Side-chain changes in a minibinder against nuclear receptor 2C2-associated protein

An arginine, lying in a loop just beyond two consecutive phenylalanines, distinguished the site studied on nuclear receptor 2C2-associated protein from Neoptera. All structures and binding effects described here were computed, and none was measured.

Target sequence: MCQVIGDFKCKVSSVLNKDVKQFGKQFMFDNNEETCWNSDQGLPQWIQLDFEKEETVTHLQIQFQGGFVGNECNFELSSGQVVSLREPFYPEDVNTIQTFNLSKPTSCNSLKIVFNKSTDFFGRIVIYKLVVFNK

Starting design, an 84-residue minibinder: GILEILFPELEEIAAGLKEAVRSGEMKLSELTPDLQVEVIQEFLKSVKSRGINLSAAQKRPVIFKFRKLYREVLKELTAEAAAQ

Structure prediction before any mutation:
């Protein structure tokens, strides 16, 4: 049975116009379909999650705004200074929730998602929802 | 449906931006990421003021449509400028 990892600190690469009240990182985790994180322009963009304790991560769900999709990405999972897993993934340019499985369940206290390309001309990323699962 | 009404309105807005640049009323450099956000936000606000309450599921295709239109305007005008 999948379980949502809910205890983490989040950092993001940028926020559009530094307007955290309208476009901040918190809008990926508020269960509000109307609110989203908007990065500023430019690449790469990234999200960093730091867990309170070691977590075993199995998969993620990400809901982008179509037209602002990170379509060439990497997961980077680490514990302390040791990277346990680094894998590419390739989201589709759609509005629906997409599921991305790791090749194997991986224990980490840090998860970084790097968006190396975007379907947006200006290199922006827009995310309504990000959920991290353990087993 | 409502999107069949709204999409032509977005097309008119994009055409207006293109014409504003072609006529010199607006510089190509003013077609920024900020303007794109401003235009779609004002459009959605105007839709709501008309009594049309779009769900989140309805808003996403509207935003996606305008992003595609804005990109096409930029591509077309950039190609025209390069040909000058």
């Amino acid at each position: 049975m999948c379980q949502v990892i809910g205890d983490f600190k989040c950092k993001v690469s940028s926020v559009l116009n530094k307007d955290v009240k309208q476009f901040g990182k918190q809008f990926m985790f508020d269960n509000n379909e109307e609110t989203c994180w908007n990065s500023d322009q430019g690449l790469p963009q990234w999200i960093q999650l730091d867990f309170e304790k070691e977590e075993t991560v199995t998969h993620l769900q990400i809901q982008f705004q179509g037209g602002f999709v990170g379509n060439e990405c990497n997961f980077e999972l680490s514990s302390g200074q040791v990277v346990s897993l680094r894998e590419p993934f390739y989201p589709e340019d759609v509005n629906t929730i997409q599921t991305f499985n790791l090749s194997k369940p991986t224990s980490c206290n840090s998860l970084k998602i790097v968006f190396n390309k975007s379907t947006d001309f200006f290199g922006r990323i827009v995310i309504y929802k990000l959920v991290v699962f353990n087993k | 449906g409502i999107l069949e009404i709204l999409f032509p309105e977005l097309e008119e807005i994009a055409a207006g931006l293109k014409e504003a640049v072609r006529s010199g009323e607006m510089k190509l450099s003013e077609l920024t990421p900020d303007l794109q956000v401003e235009v779609i936000q004002e459009f959605l606000k105007s839709v709501k003021s008309r009594g049309i309450n779009l769900s989140a599921a309805q808003k996403r295709p509207v935003i996606f449509k305008f992003r595609k239109l804005y990109r096409e305007v930029l591509k077309e005008l950039t190609a025209e400028a390069a040909a000058q």

The binder's second helix met that arginine, target Arg124, while its third ran across target loops from Glu33 and Glu34, past Gly66 and Gly67, to Phe121 and Phe122. Each trial mutated the best design so far, termed the baseline.

Trial 1. Pro61Glu raised predicted affinity far above that of the starting design. The proline, in the third helix, had only grazed target Asn95, whereas glutamate hydrogen-bonded to it. Binder Arg60 also gained a backbone hydrogen bond to Asn95 and contact with target Gln65. Removing a proline may have steadied the helix as well. The mutation was carried forward.

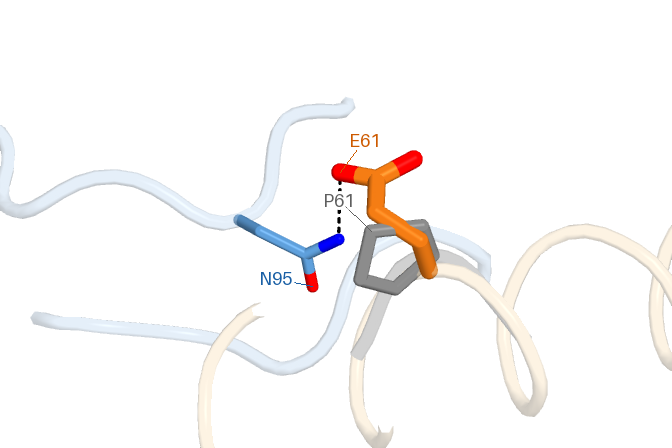
Pro61Glu beside target Asn95, with the old side chain in gray, the new in orange and the target in blue. Dashes in these pictures mark polar contacts in a single prediction; the discussion ignores those that don't recur across predictions.

Trial 2. The variant carrying Pro33Asn and Phe64Met was predicted to associate far less readily than the baseline. Binder Pro33 had rested against target Phe122 and Arg124, and binder Phe64 against target Gly66, Gly67 and Asp93. The variant could not be placed reliably, so its contacts and each mutation's share of the loss remained unknown. Neither was kept.

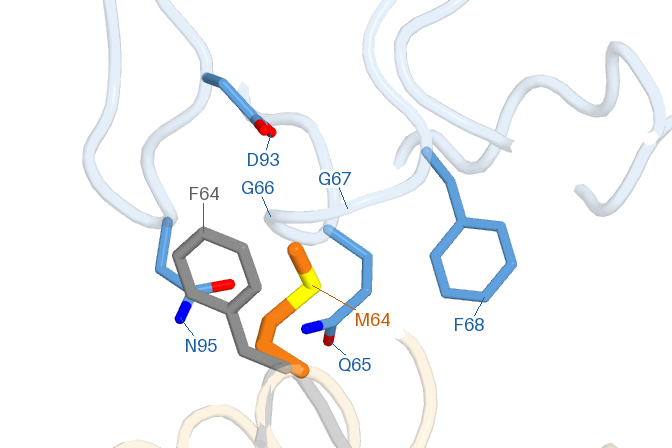
Phe64Met, superimposed on the earlier design's pose, near target Gly66, Gly67 and Asp93.

Trial 3. By the model's reckoning, Pro33Tyr made a much weaker binder. Tyrosine kept the proline's partners, reached target Leu16 and Phe68, and hydrogen-bonded to target Asn38. However, binder Gln36, Tyr70 and Leu74 lost their respective contacts with target Arg124, Phe122 and Phe121, suggesting that the large ring displaced other parts of the interface. Proline was retained.

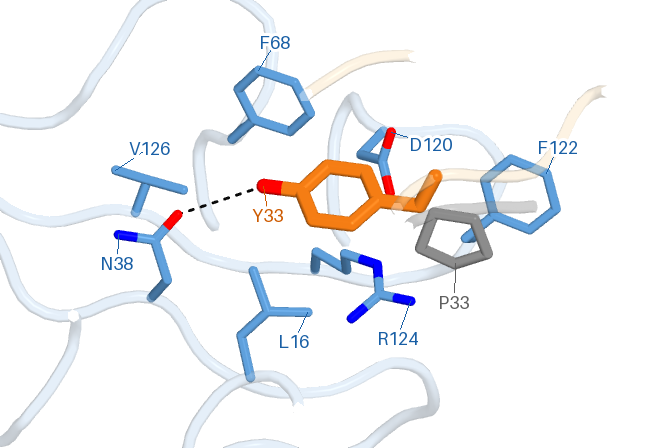
Pro33Tyr among target Leu16, Asn38, Phe68, Phe122 and Arg124.

Trial 4. When introduced together, Pro33Phe and Arg60Val severely impaired predicted binding. Binder Arg60 had hydrogen-bonded to the backbone of target Glu33 and lain against target Gln65, Asn95 and Tyr128. Valine's short, nonpolar side chain or the bulk at position 33 could have been responsible, but no dependable pose emerged to distinguish them. The baseline stood.

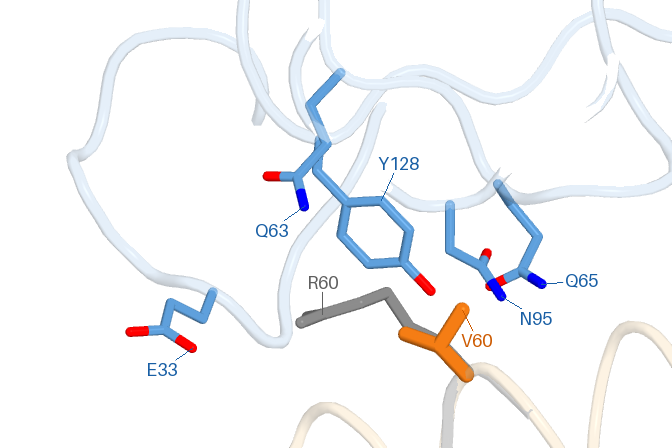
Arg60Val, superimposed on the earlier design's pose, near target Glu33, Asn95 and Tyr128.

Trial 5. Lys59His was computed to be highly detrimental to binding. Lysine had lain against target Glu34 and formed a salt bridge with it, whereas histidine made no persistent target contact. Shorter and mostly uncharged, it probably could not engage the carboxylate, and it was discarded.

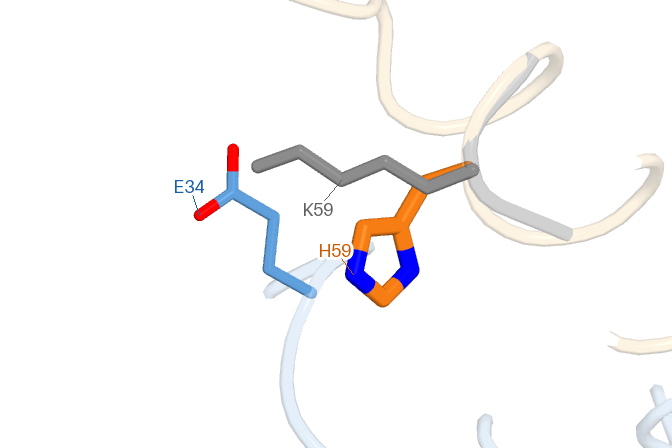
Lys59His beside target Glu34.

Trial 6. As a result of Arg67His and Lys75Glu, a great deal of predicted affinity was gained. Histidine preserved the arginine's hydrogen bonds to the backbone of target Gly67 and Thr119 and its packing against Gly67 and Phe68, while adding target Asp120. Binder Glu75 settled against target Phe121, which lysine had scarcely reached, although binder Tyr70 left target Phe122. This trial alone could not divide the credit. Both mutations entered the baseline.

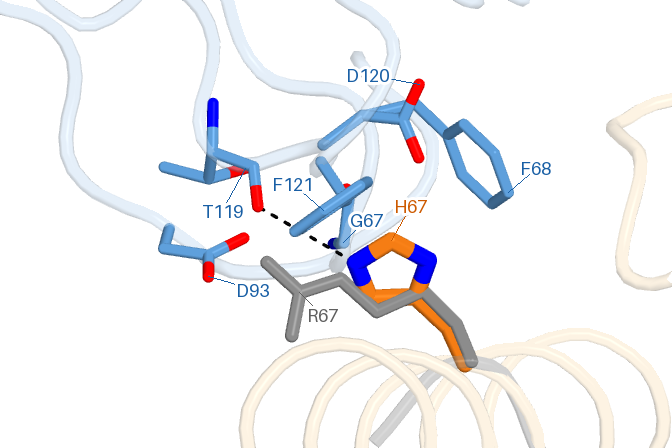
Arg67His among target Gly67, Phe68, Thr119 and Asp120.

Trial 7. Ile63Lys with Arg71Lys raised predicted affinity relative to the baseline. Binder position 63 still lay against target Gln65, and position 71 still hydrogen-bonded to the backbone of target Thr119. These unchanged contacts did not explain the gain. Both lysines were carried forward.

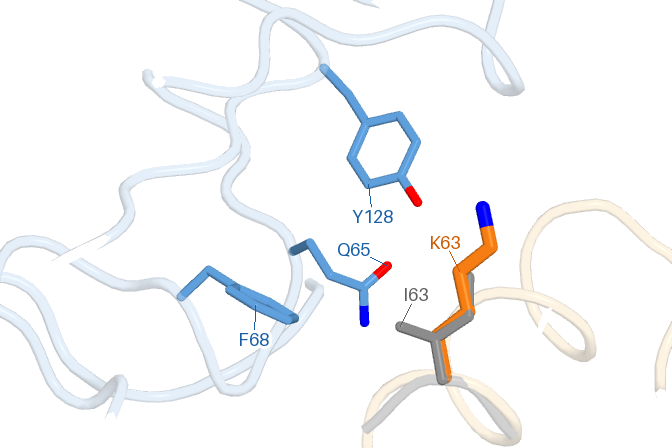
Ile63Lys near target Gln65, Phe68 and Tyr128.

Trial 8. The variant combining Pro33Phe and Arg60Ser was expected to associate far less readily. Phenylalanine added contacts with target Leu16 and Gln41. Serine kept the backbone hydrogen bonds to target Gln65 and Asn95 and bonded to target Tyr128, but lost the salt bridge and hydrogen bond to target Glu33. Judging from Pro33Tyr, the ring alone might have accounted for the decline. Neither mutation was kept.

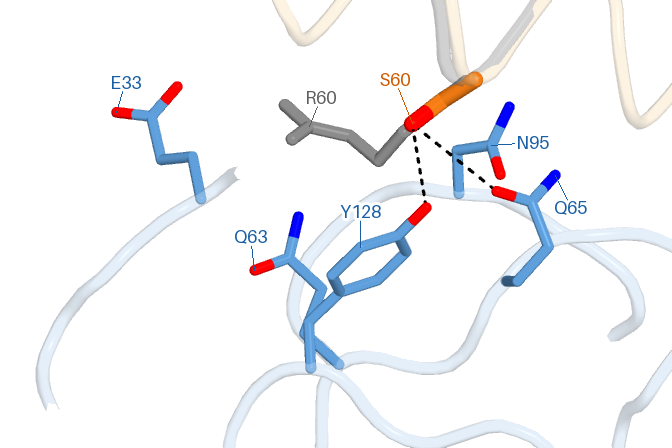
Arg60Ser among target Glu33, Gln65, Asn95 and Tyr128.

Trial 9. In the model, Arg60His with Glu75Leu gave about as good a binder as the baseline. Histidine gave up the salt bridge to target Glu33 but still bonded to its backbone and touched target Asn95 and Tyr128. Leucine, like glutamate, met target Phe121. The salt bridge thus seemed dispensable, unless leucine compensated for it. The baseline was unchanged.

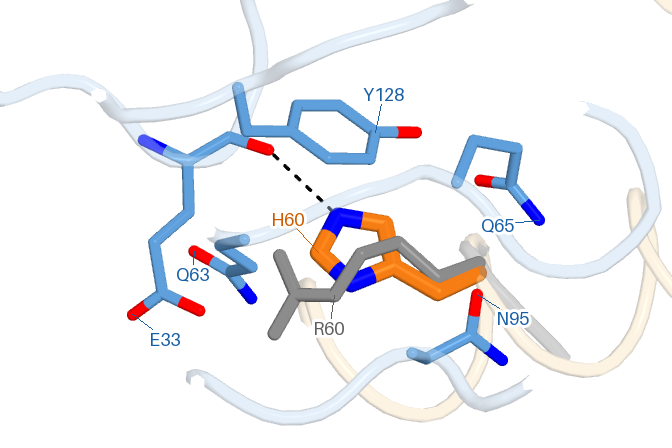
Arg60His among target Glu33, Gln65, Asn95 and Tyr128.

Trial 10. When introduced alone, Leu74Tyr impaired predicted binding. Tyrosine met target Phe121 and Phe122 as leucine had, but the surrounding contacts shifted. Despite gains elsewhere, hydrogen bonds from binder His67 to target Asp120 and from binder Lys71 to target Thr119 disappeared, and binder Glu75 left Phe121. The larger ring may have crowded this loop, and leucine stayed.

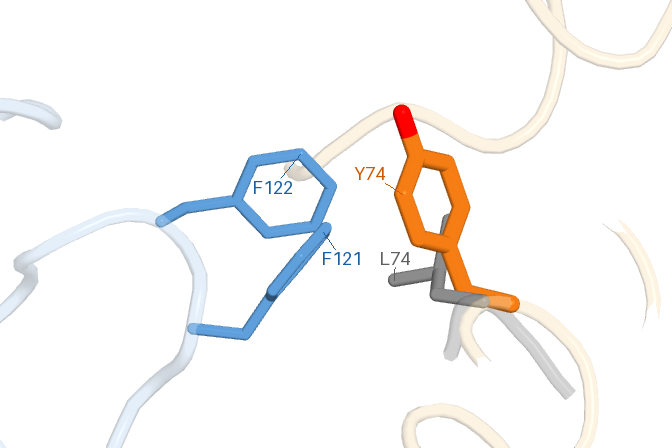
Leu74Tyr beside target Phe121 and Phe122.

Trial 11. Asp34His with Leu74Tyr was predicted to be detrimental to binding. Histidine preserved the aspartate's hydrogen bond to target Asn17, and tyrosine kept the leucine's partners, but the bonds to target Asp120 and Thr119 vanished again. The resemblance to the preceding trial pointed to tyrosine as the cause. The pair was dropped.

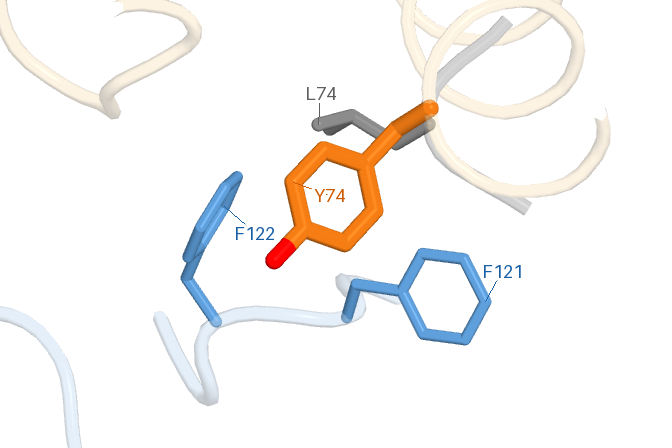
Leu74Tyr in the double variant, beside target Phe121 and Phe122.

Trial 12. With Lys63Pro and Phe64Lys, much predicted affinity was lost. Proline still touched target Gln65, but lysine at position 64 retained only target Gly66, losing Gly67 and Asp93. Proline may have distorted the helix, and a flexible lysine probably covered the glycine backbone less well than a flat ring. These effects were not separated, and neither mutation was kept.

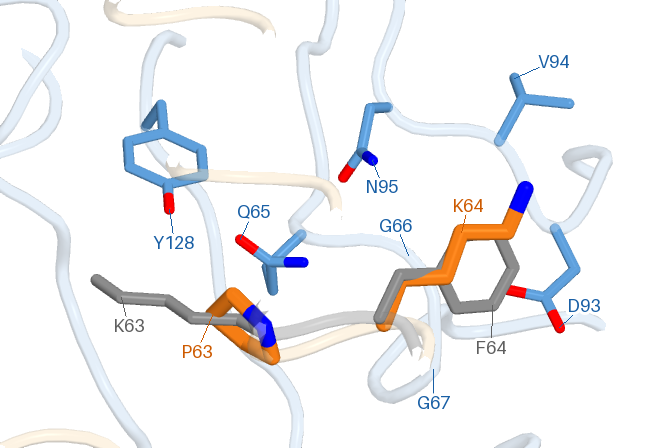
Phe64Lys and Lys63Pro near target Gln65, Gly66, Gly67 and Asp93.

Trial 13. Phe64Trp with Leu74Ala lowered predicted affinity. Tryptophan kept target Gly66 and Asp93 but exchanged Gly67 for Val94, while alanine touched target Phe121 without reaching Phe122. Either an oversized ring or an undersized aliphatic group could have loosened the fit. The baseline stood.

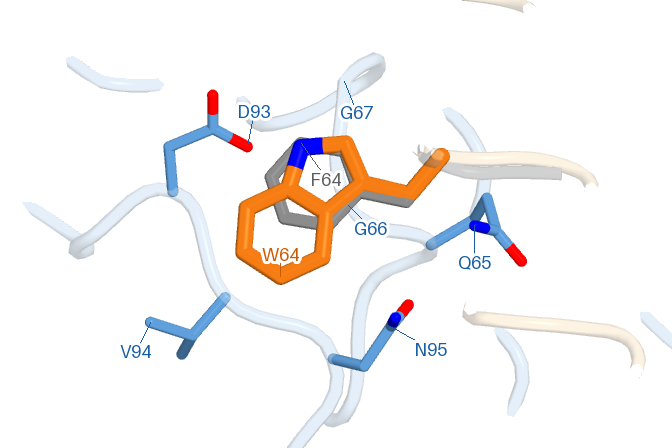
Phe64Trp among target Gly66, Gly67, Asp93 and Val94.

Trial 14. The Glu75Lys variant was predicted to associate about as readily as the baseline. Both side chains lay against target Phe121, presumably through their methylene groups, so charge appeared unimportant there. This reversal suggested that Arg67His had supplied most of the gain in trial 6. Glutamate remained.

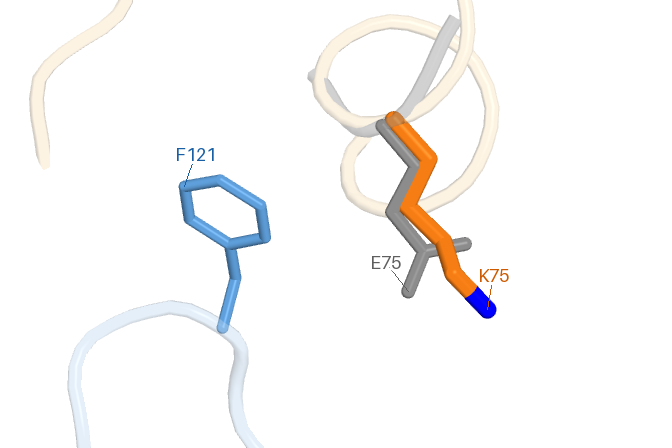
Glu75Lys beside target Phe121.

Trial 15. By the model's reckoning, Gln36Arg made a weaker binder. Glutamine had hydrogen-bonded to target Arg124. Arginine reached target Phe68 and Phe122 and formed a salt bridge with target Asp120, but brought its positive charge close to Arg124. Binder Pro33 also lost its packing against Arg124, as did binder Lys59 against target Glu34. Repulsion plausibly outweighed the new contacts, and the mutation was discarded.

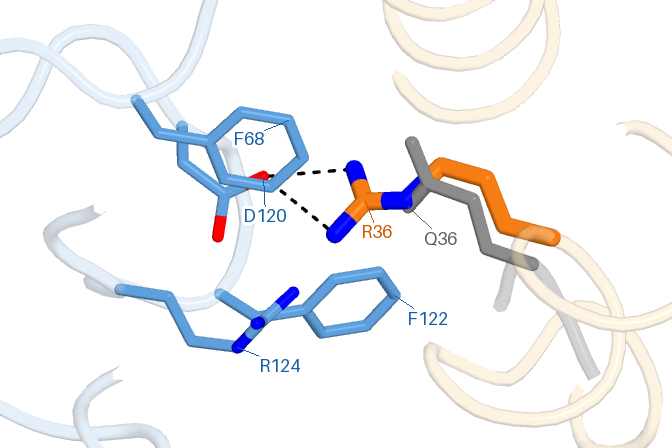
Gln36Arg among target Phe68, Asp120, Phe122 and Arg124.

Trial 16. Introducing His67Lys had little effect on predicted binding. Lysine kept the contacts with target Gly67 and Phe68, touched target Asp120 without the histidine's hydrogen bond, and bonded to the backbone of target Thr119. Binder Gln36 lost its bond to target Arg124. Since lysine was tolerated, positive charge alone seemed unlikely to explain the original arginine's apparent disadvantage. Histidine was retained.

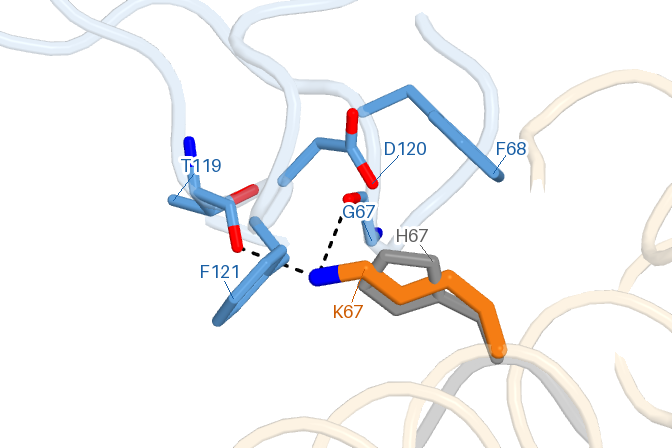
His67Lys among target Gly67, Phe68, Thr119 and Asp120.

Trial 17. Gln36Phe with His67Tyr was computed to be roughly neutral for binding. Phenylalanine traded the hydrogen bond to target Arg124 for contact with target Phe68. Tyrosine lay against target Gly67, Phe68 and Asp120, and its hydrogen bonds went to the backbone of Thr119 and Phe121 instead of to Gly67 and Asp120. Binder Lys63 gained a bond to target Tyr128. Gains and losses may have balanced, and the baseline was unchanged.

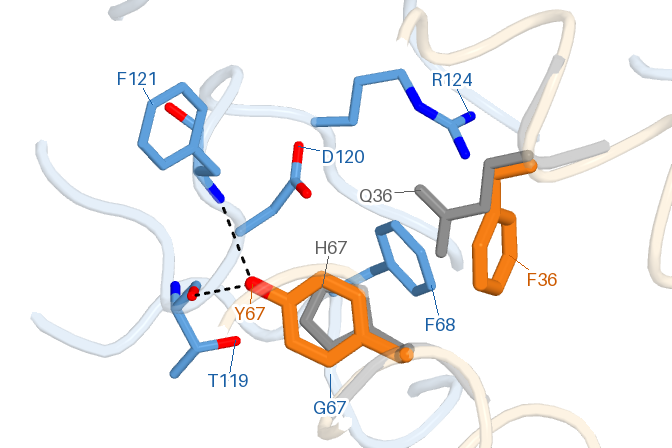
His67Tyr and Gln36Phe near target Gly67, Phe68, Thr119, Phe121 and Arg124.

The best design was that of trial 7, which carried Pro61Glu, Ile63Lys, Arg67His, Arg71Lys and Lys75Glu. It was predicted to bind far better than the start, and its interface was modelled with confidence.

Final sequence: GILEILFPELEEIAAGLKEAVRSGEMKLSELTPDLQVEVIQEFLKSVKSRGINLSAAQKREVKFKFHKLYKEVLEELTAEAAAQ

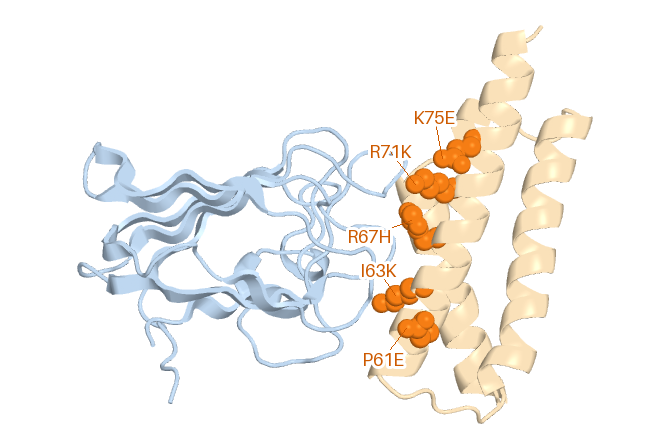
The whole final complex, with the target in pale blue, the binder in pale orange and side chains that differ from the start as orange spheres.

Along the binder's third helix, the predictions favored a long cation at position 59 for target Glu34 and glutamate at 61 for target Asn95. They also favored phenylalanine at 64 over the target's glycines and leucine at 74 against its paired phenylalanines, although position 64 was never varied alone. Hydrogen-bond donors suited the target's loop backbone: arginine or histidine at binder position 60, histidine or lysine at 67, and lysine at 71, which was tested only together with lysine at 63. Position 75 accepted either charge. On the second helix, the predictions favored compact proline at 33 and an uncharged residue at 36 near target Arg124, with a hydrogen-bonding partner for target Asn17 at 34. They disfavored large rings at 33 and 74, proline within the third helix, and a positive charge beside target Arg124.